# Tuning a minibinder against an ELYS-like domain

The target was an ELYS-like domain-containing protein from Cyanophyceae.

Target sequence: MRGIEGLIEQKEAELESSGIFDNTRRVYNKYVDLAVQGDIEALKRALFLWWFDFAEPSFLTGLHQLDGWEVLEQLEALASTNKLDKELKWMLPYYYSITDYYFDAVLENEGQALRKFLDENKNTSLPCKDLLSASLEGRGQMADYWLSILS

Starting minibinder: MKYRIKLGDDEVVVSEEEKEEAKEDAKEKLKFLLEKGKLNLKTRHGAIIYALNKMLETGEPVDTKFGIVKIEEVDDDEPIYRVRRKRLYPL

Structure prediction before any mutation:
């Protein structure tokens, strides 16, 4: 397990060291490439960046015009096989509760399993920050966000 | 020409190209919120997107309950940077 965790940390460091504000699209695309290959941590980080792109002005985030289709397609595959992990089960409802129409616009008539999951889990509670702070350390912009809003 | 864009305690210094990108981003998001009937000025997301569009169109500062949105010209010698004085807010 240490090898997988160390690999994820190494991948993030390599991706984020290649970019400053102007390079955030490149970072996102690398996370998407890894996610399509089955990297669940990369999927979580891509999902966050795609959602955050819409959720905040680009001058604050450095994010602009991210394409979310491949991210949502991977999530649909996980939902359809009942393989959404514990973190995705509370992160996804949070993002959806704020911007459901943003997910709906990308999914259109697709994503039946993911939509069902999101609809059934709209009222999922966020975990307590004390329980998560160690697990969030060193996980890029996604972690910075969660550490800033969890109480 | 570079620009300082402020939102409350948060600020960035951007190039003219990045300023124009931010302007187009704000326009696209406002259009999307209006088309979906989801613009809500009581939320941070709605208030900031609306205020940013107004400020970038007129050049004048716009007050919101989530901070003042404003822009100013700065010297080309000013380094491009981002300063966040507050944690990011949820929508």
């Amino acid at each position: 397990m240490r090898g997988i965790e160390g690999l994820i940390e190494q991948k993030e460091a390599e991706l984020e060291s290649s970019g400053i504000f102007d390079n955030t699209r490149r970072v996102y695309n690398k996370y998407v490439d890894l996610a399509v290959q089955g990297d669940i941590e990369a999927l979580k980080r891509a999902l966050f960046l795609w959602w955050f792109d819409f959720a905040e002005p680009s001058f604050l985030t450095g994010l602009h015009q991210l394409d979310g289709w491949e991210v949502l397609e991977q999530l649909e595959a996980l939902a359809s096989t009942n393989k959404l992990d514990k973190e995705l089960k509370w992160m996804l409802p949070y993002y959806y509760s704020i911007t459901d129409y943003y997910f709906d616009a990308v999914l259109e008539n697709e994503g039946q399993a993911l939509r069902k999951f999101l609809d059934e889990n709209k009222n999922t509670s966020l975990p307590c920050k004390d329980l998560l702070s160690a697990s969030l350390e060193g996980r890029g912009q996604m972690a910075d966000y969660w550490l800033s809003i969890l109480s | 020409m570079k620009y300082r864009i402020k939102l409350g305690d948060d600020e960035v210094v951007v190039s003219e190209e990045e300023k124009e990108e931010a302007k187009e981003d704000a326009k696209e998001k406002l259009k999307f919120l209006l088309e979906k009937g989801k613009l809500n000025l009581k939320t941070r997301h709605g208030a900031i997107i609306y205020a940013l569009n107004k400020m970038l169109e007129t050049g004048e500062p716009v007050d919101t309950k989530f901070g003042i949105v404003k822009i100013e010209e700065v010297d080309d010698d000013e380094p491009i940077y981002r300063v966040r004085r507050k944690r990011l807010y949820p929508l």

Every structure and effect described here was computed, and none comes from a binding measurement.

## 1. Lysine 29 to serine

Changing the binder's lysine 29 to serine made the modelled interaction far weaker than in the starting design, which remained the reference (the best design so far). From the first helix, Lys29 had hydrogen-bonded to the backbone of target Asp53 and Glu56 and lain against Phe54. Serine is probably too short for that role, although the mutant could not be placed reliably on the target.

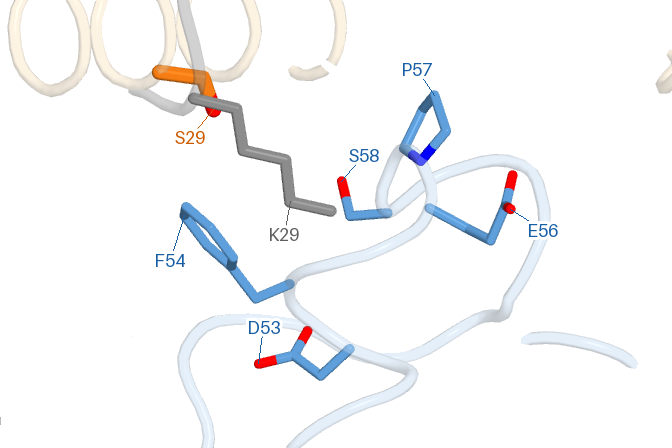
Lysine 29 to serine near target Asp53, Phe54 and Glu56, with the old side chain gray, the new one orange and target residues blue. The close-ups each come from a single predicted structure, whose polar contacts are dashed; the text counts only contacts that most of the models share.

## 2. Phenylalanine 32 to glutamine

The phenylalanine 32 to glutamine mutant came out behind in the prediction. One turn beyond Lys29, the ring had nestled among target Phe54, Tyr101, Tyr102 and Ala105, whereas glutamine reached only Tyr101. A polar amide seemed a poor substitute on this aromatic patch, despite new contacts nearby.

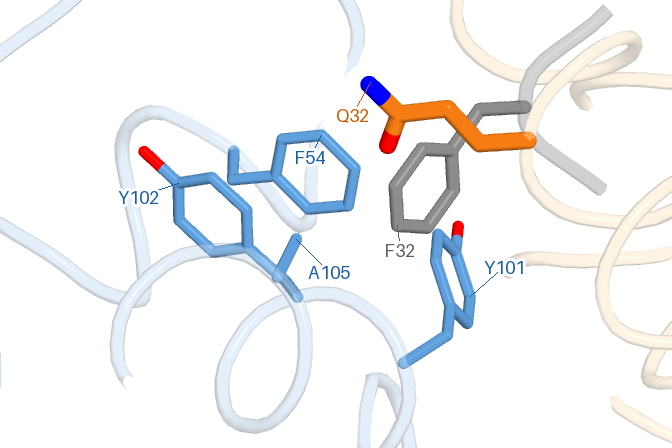
Phenylalanine 32 to glutamine beside target Phe54, Tyr101, Tyr102 and Ala105.

## 3. Leucine 33 to alanine

With leucine 33 changed to alanine, computed binding went up, and the mutant became the reference. This first-helix position lost target Phe54 but kept Tyr101. Meanwhile, binder Lys36 reached Tyr101, Lys38 formed a salt bridge with Asp100, and His45 met Thr99. The gain may have come from these neighbours settling differently.

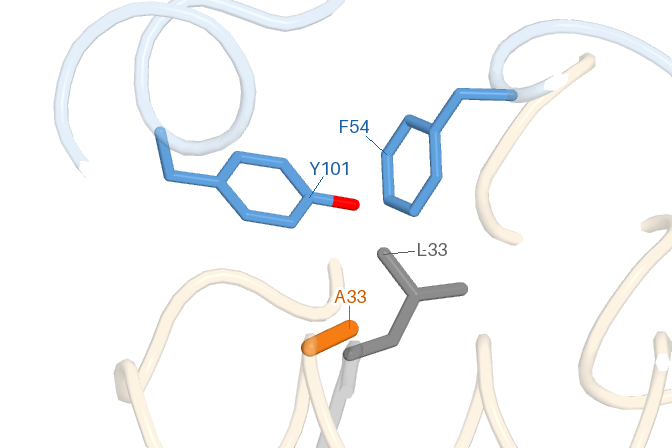
Leucine 33 to alanine beside target Phe54 and Tyr101.

## 4. Glutamate 18 to methionine, alanine 33 to glycine

Pairing glutamate 18 to methionine with alanine 33 to glycine ranked worse. Methionine, early in the first helix, touched target Phe21 as glutamate had, while glycine only grazed Tyr101. Glycine offers no side chain and tends to destabilize helices, making it a plausible culprit, but the mutations were not separated.

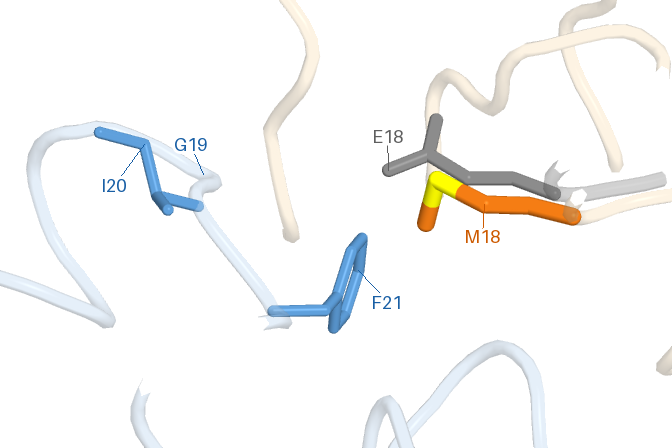
Glutamate 18 to methionine near target Gly19, Ile20 and Phe21.

## 5. Arginine 44 to leucine, histidine 45 to arginine

Arginine 44 to leucine and histidine 45 to arginine, both in the second helix, sent computed binding sharply down. Uncharged leucine lost the salt bridge to target Glu56. Arg45 still hydrogen-bonded to target Tyr101 and the Ala55 backbone, but lacked histidine's snug fit against Phe54, Thr99 and Tyr101. Either loss could have been costly.

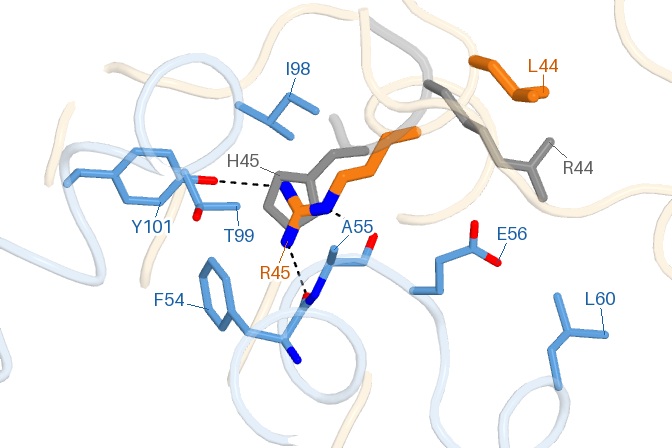
Arginine 44 to leucine and histidine 45 to arginine near target Phe54, Ala55, Glu56 and Tyr101.

## 6. Alanine 33 to isoleucine

Alanine 33 to isoleucine left the modelled interaction about as strong as before, and alanine was kept. Isoleucine regained target Phe54 alongside Tyr101, but the binder shifted and its Glu18 left target Phe21. Since bulky isoleucine matched alanine, size alone could not explain alanine's advantage over leucine.

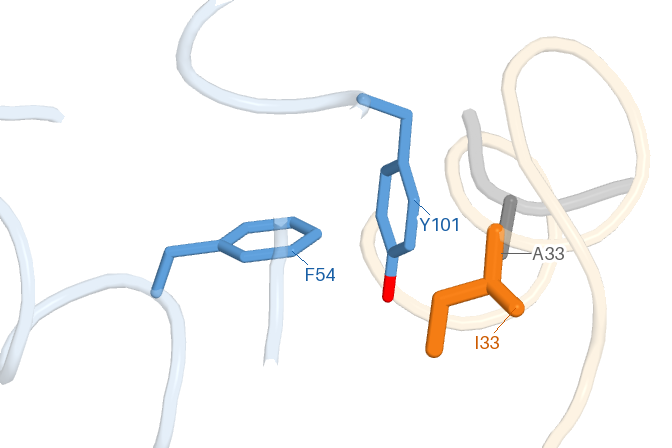
Alanine 33 to isoleucine beside target Phe54 and Tyr101.

## 7. Glutamate 18 to tyrosine, leucine 88 to histidine

The mutant combining glutamate 18 to tyrosine with leucine 88 to histidine came out ahead in the prediction, and both mutations were carried forward. Where glutamate had met only target Phe21, tyrosine also lay against Gly19, Ser58 and Phe59 and hydrogen-bonded to the backbone of Ser58 and Gly62. Position 88, in the last strand, went from brushing target Glu56 to no lasting contact. Tyrosine, offering both a ring and a hydroxyl, was the likelier contributor, though it was not tested alone.

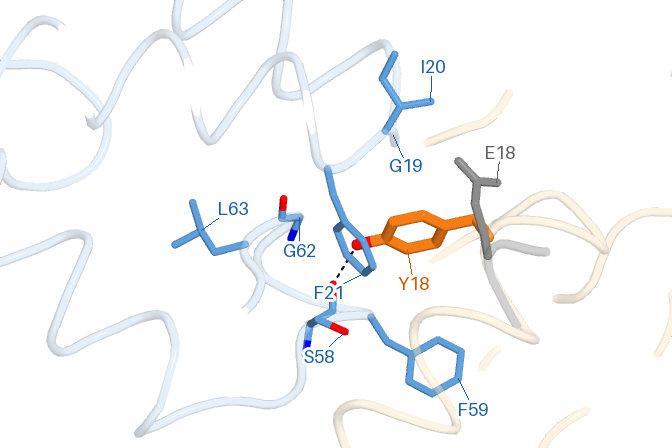
Glutamate 18 to tyrosine among target Gly19, Phe21, Ser58, Phe59 and Gly62.

## 8. Lysine 23 to arginine, histidine 45 to tyrosine

Lysine 23 to arginine together with histidine 45 to tyrosine ranked far worse. Position 23, in the first helix, only skimmed target Phe59 with either residue. His45 had fitted among target Phe54, Ala55, Ile98, Thr99 and Tyr101, whereas tyrosine touched just Ala55 and lost the hydrogen bonds. The larger ring probably did not fit this recess.

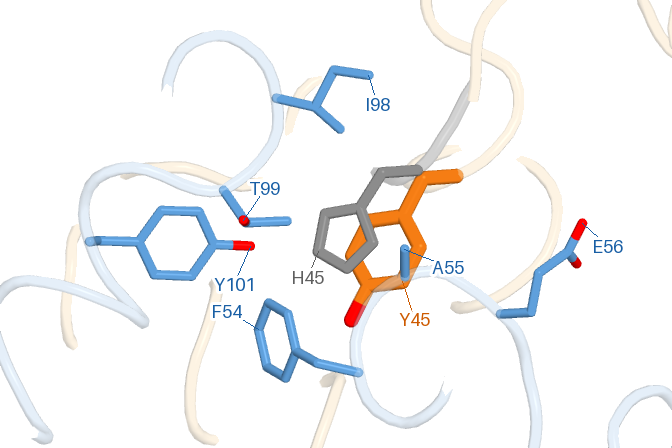
Histidine 45 to tyrosine near target Phe54, Ala55, Ile98, Thr99 and Tyr101.

## 9. Lysine 29 to tryptophan, arginine 84 to leucine

The modelled interaction got weaker with lysine 29 to tryptophan and arginine 84 to leucine. Tryptophan covered target Phe54, Glu56 and Pro57 and bonded to the Phe54 backbone, but lost lysine's backbone hydrogen bonds and a salt bridge to Asp53. In the fourth strand, Leu84 kept target Phe52 while giving up Glu16, Leu60 and Gln141, and the binder moved. Together with the serine result, this suggested that position 29 needed charge as well as reach, although Leu84 may have shared the blame.

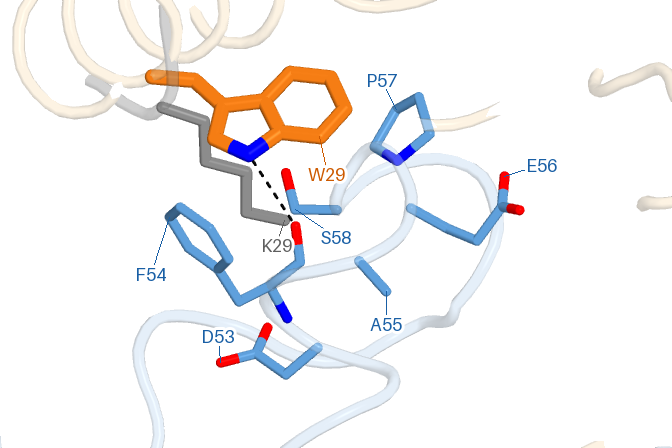
Lysine 29 to tryptophan beside target Asp53, Phe54, Glu56 and Pro57.

## 10. Arginine 84 to isoleucine, leucine 91 to glutamine

Arginine 84 to isoleucine plus leucine 91 to glutamine made the modelled interaction stronger, giving a new reference. Isoleucine gave up the salt bridge to target Glu16 and the hydrogen bond to Gln141 but, unlike leucine, held both Phe52 and Leu60, a hydrophobic pair that plausibly suited it. Binder Arg85 gained a salt bridge to target Glu56. At the chain's end, Gln91 lightly touched target Ser18 and Ile20, where leucine had been free. Neither mutation could be credited alone.

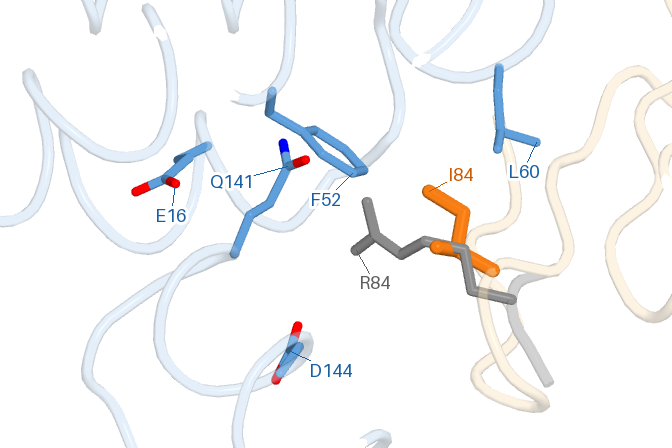
Arginine 84 to isoleucine near target Glu16, Phe52, Leu60 and Gln141.

## 11. Proline 90 to leucine

Computed binding hardly moved when proline 90 was changed to leucine, so proline stayed. Near the end of the last strand, proline had grazed target Ser18 and Gly19, and leucine grazed only Ser18. So peripheral a position apparently had little to gain or lose.

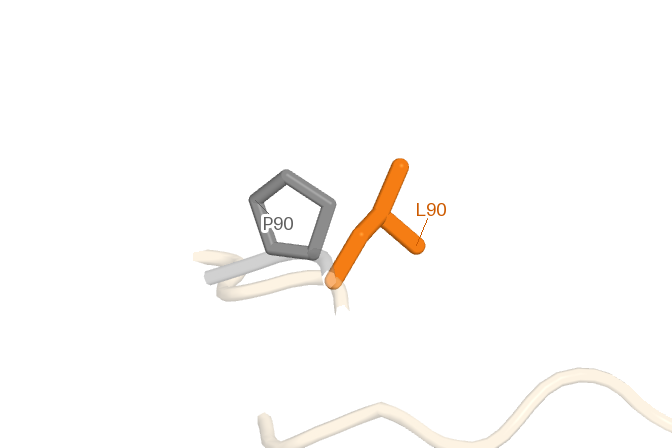
Proline 90 to leucine, with no target residue close enough to be drawn.

## 12. Histidine 45 to isoleucine, isoleucine 49 to methionine

Histidine 45 to isoleucine with isoleucine 49 to methionine came out behind in the prediction. Ile45 kept target Phe54, Ala55 and Ile98 but lost Thr99 and Tyr101, and its side chain could not hydrogen-bond. One turn along, position 49 traded a faint contact with target Pro57 for one with Phe54, and the binder shifted. Nonpolar contact apparently could not replace histidine's polar bonds.

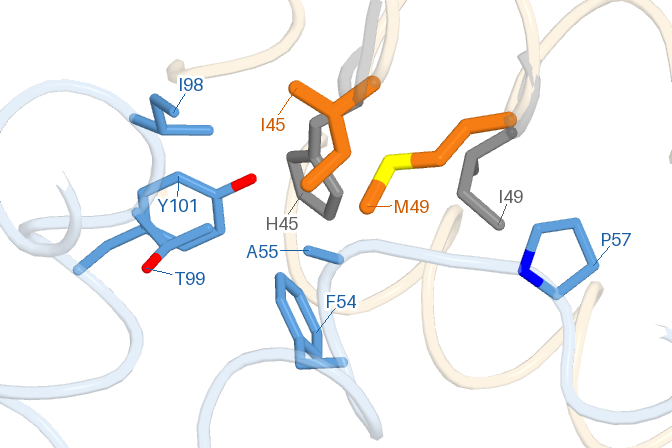
Histidine 45 to isoleucine and isoleucine 49 to methionine near target Phe54, Ala55, Pro57 and Tyr101.

## 13. Tyrosine 18 to aspartate, isoleucine 80 to alanine

Computed binding went down for tyrosine 18 to aspartate combined with isoleucine 80 to alanine. Short, charged aspartate lost tyrosine's hold on target Phe21 and Ser58, including the backbone hydrogen bond. Loop position 80 had no regular target contact in either form, which pointed to position 18 as the likelier cause.

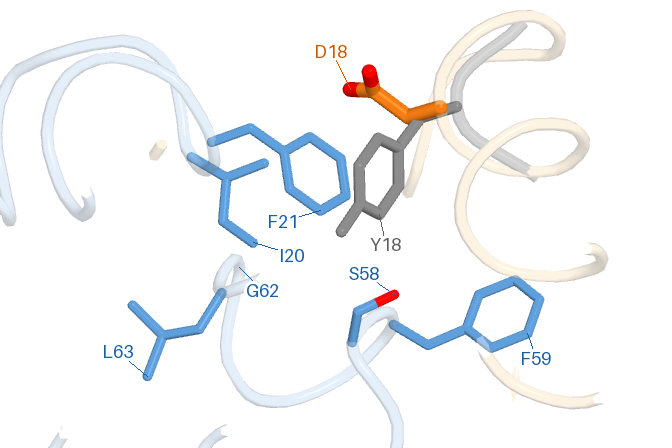
Tyrosine 18 to aspartate near target Phe21, Ser58 and Phe59.

## 14. Tyrosine 18 to aspartate, histidine 45 to isoleucine

Tyrosine 18 to aspartate and histidine 45 to isoleucine together left the mutant far behind in the prediction. In a shifted pose, Asp18 retained only target Phe21 and Ile45 only Ala55, while binder Val14 and Lys19 left target Phe59. The drop exceeded that of either earlier mutant carrying one of these changes, consistent with weakening two separate anchors.

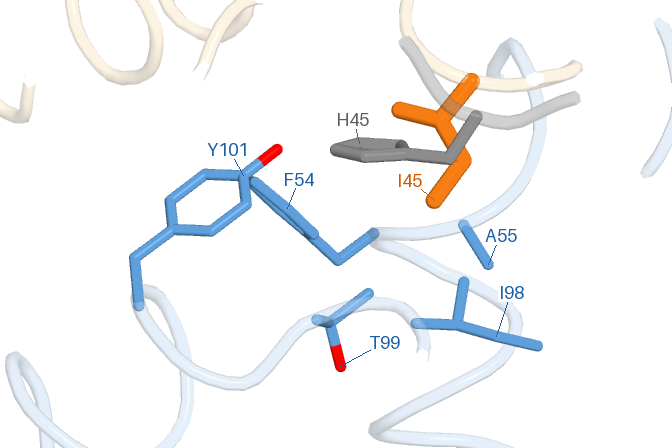
Histidine 45 to isoleucine near target Phe54, Ala55, Thr99 and Tyr101.

## 15. Histidine 45 to isoleucine, arginine 85 to lysine

The modelled interaction became much weaker with histidine 45 to isoleucine and arginine 85 to lysine. The binder shifted, and Ile45 again reached only target Ala55. Despite keeping the charge, loop residue Lys85 lost arginine's salt bridge to target Glu56 and its contact with Ser148. That could have reflected either lysine's shorter reach or the altered pose.

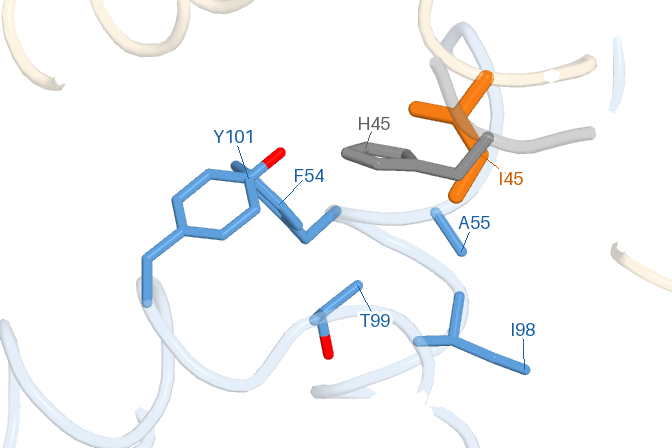
Histidine 45 to isoleucine beside target Phe54, Ala55, Ile98 and Tyr101.

## 16. Glutamate 17 to lysine, aspartate 77 to serine

Glutamate 17 to lysine with aspartate 77 to serine ranked about level with the reference, which was retained. Neither the first-helix position 17 nor the loop position 77 engaged the target steadily before or after, probably explaining why even a charge reversal mattered so little.

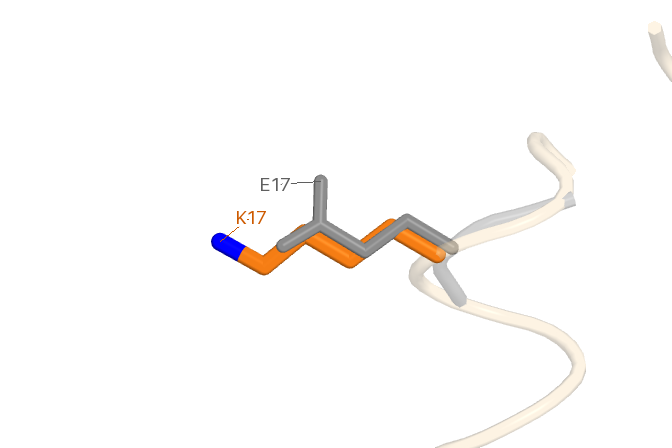
Glutamate 17 to lysine, with no target residue near enough to be drawn.

## 17. Aspartate 10 to glutamate, tyrosine 18 to glycine

Changing aspartate 10 to glutamate and tyrosine 18 to glycine lowered computed binding. In the second strand, Glu10 kept target Leu60 and no longer sat near the like-charged Glu56. Glycine, however, lost target Phe21 and Ser58, and the binder slid. Any relief from repulsion was apparently outweighed by losing the ring or loosening the helix.

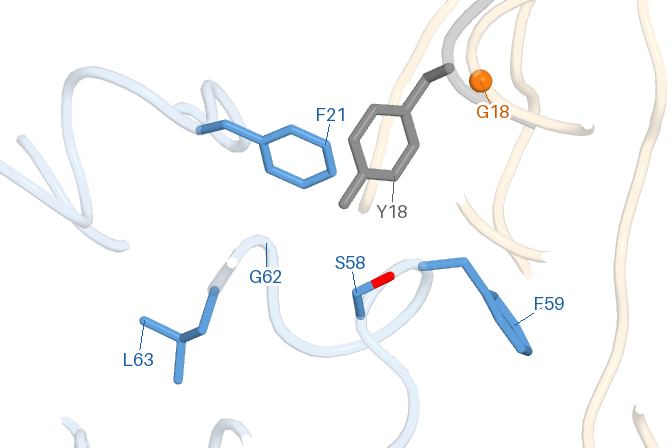
Tyrosine 18 to glycine near target Phe21, Ser58 and Phe59.

## 18. Glutamate 21 to lysine, arginine 87 to proline

The glutamate 21 to lysine and arginine 87 to proline mutant ranked worse. In the first helix, Lys21 just brushed target His64, where glutamate had no lasting partner. Pro87 touched target Tyr145 but lost arginine's salt bridge to Asp144. Proline also lacks a backbone NH and may have distorted the last strand. The pose changed, with binder Tyr18 drawing back from target Ser58 and Phe32 from Tyr102.

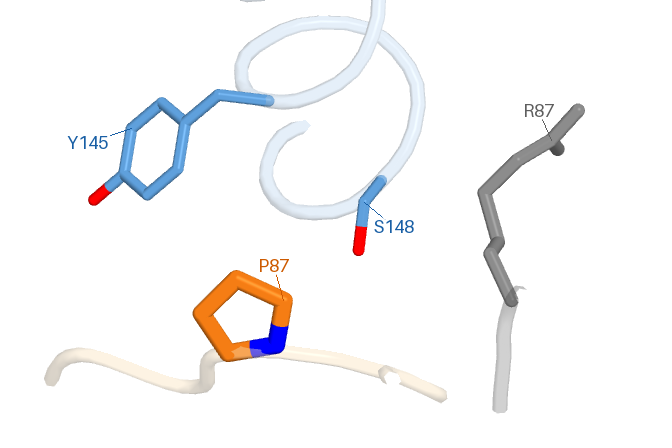
Arginine 87 to proline near target Tyr145 and Ser148, with the old binder laid onto the new pose.

## The final design

The best design was mutant 10, which came out far ahead of the start in the prediction, with a confidently modelled interface. It carried glutamate 18 to tyrosine, leucine 33 to alanine, arginine 84 to isoleucine, leucine 88 to histidine and leucine 91 to glutamine.

Final sequence: MKYRIKLGDDEVVVSEEYKEEAKEDAKEKLKFALEKGKLNLKTRHGAIIYALNKMLETGEPVDTKFGIVKIEEVDDDEPIYRVIRKRHYPQ

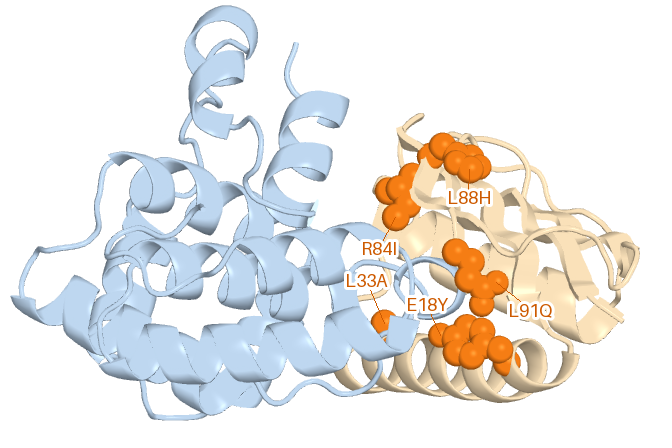
The final complex, with the target pale blue, the binder pale orange and side chains that differ from the start as orange spheres.

## What this target wants from a binder

The predictions favored a binder that gripped the target from Phe52 to Leu60 and covered the aromatic patch around Tyr101. They preferred lysine at binder position 29 to bond with the target backbone, and phenylalanine at 32 to meet the aromatic rings. Histidine suited 45, where it combined a compact fit with hydrogen bonds, and every mutant replacing it fell behind, though always with a second mutation. Tyrosine suited 18, bridging target Phe21 and Ser58, while alanine or isoleucine served at 33.

Around these anchors, the favored design set Ile84 against target Phe52 and Leu60, and nonpolar residues such as Ile5, Val12, Ile48 and Leu52 against target Pro57 or Phe59. Binder Arg44 and Arg85 paired with target Glu56, and Arg87 with Asp144.

The predictions argued against stripping the rings from binder positions 18 and 32, removing the charge at 29 or swapping out His45. More tentatively, they discouraged glycine in the first helix and loss of the arginine salt bridges. The changes tried at peripheral positions 17, 77 and 90 made little predicted difference.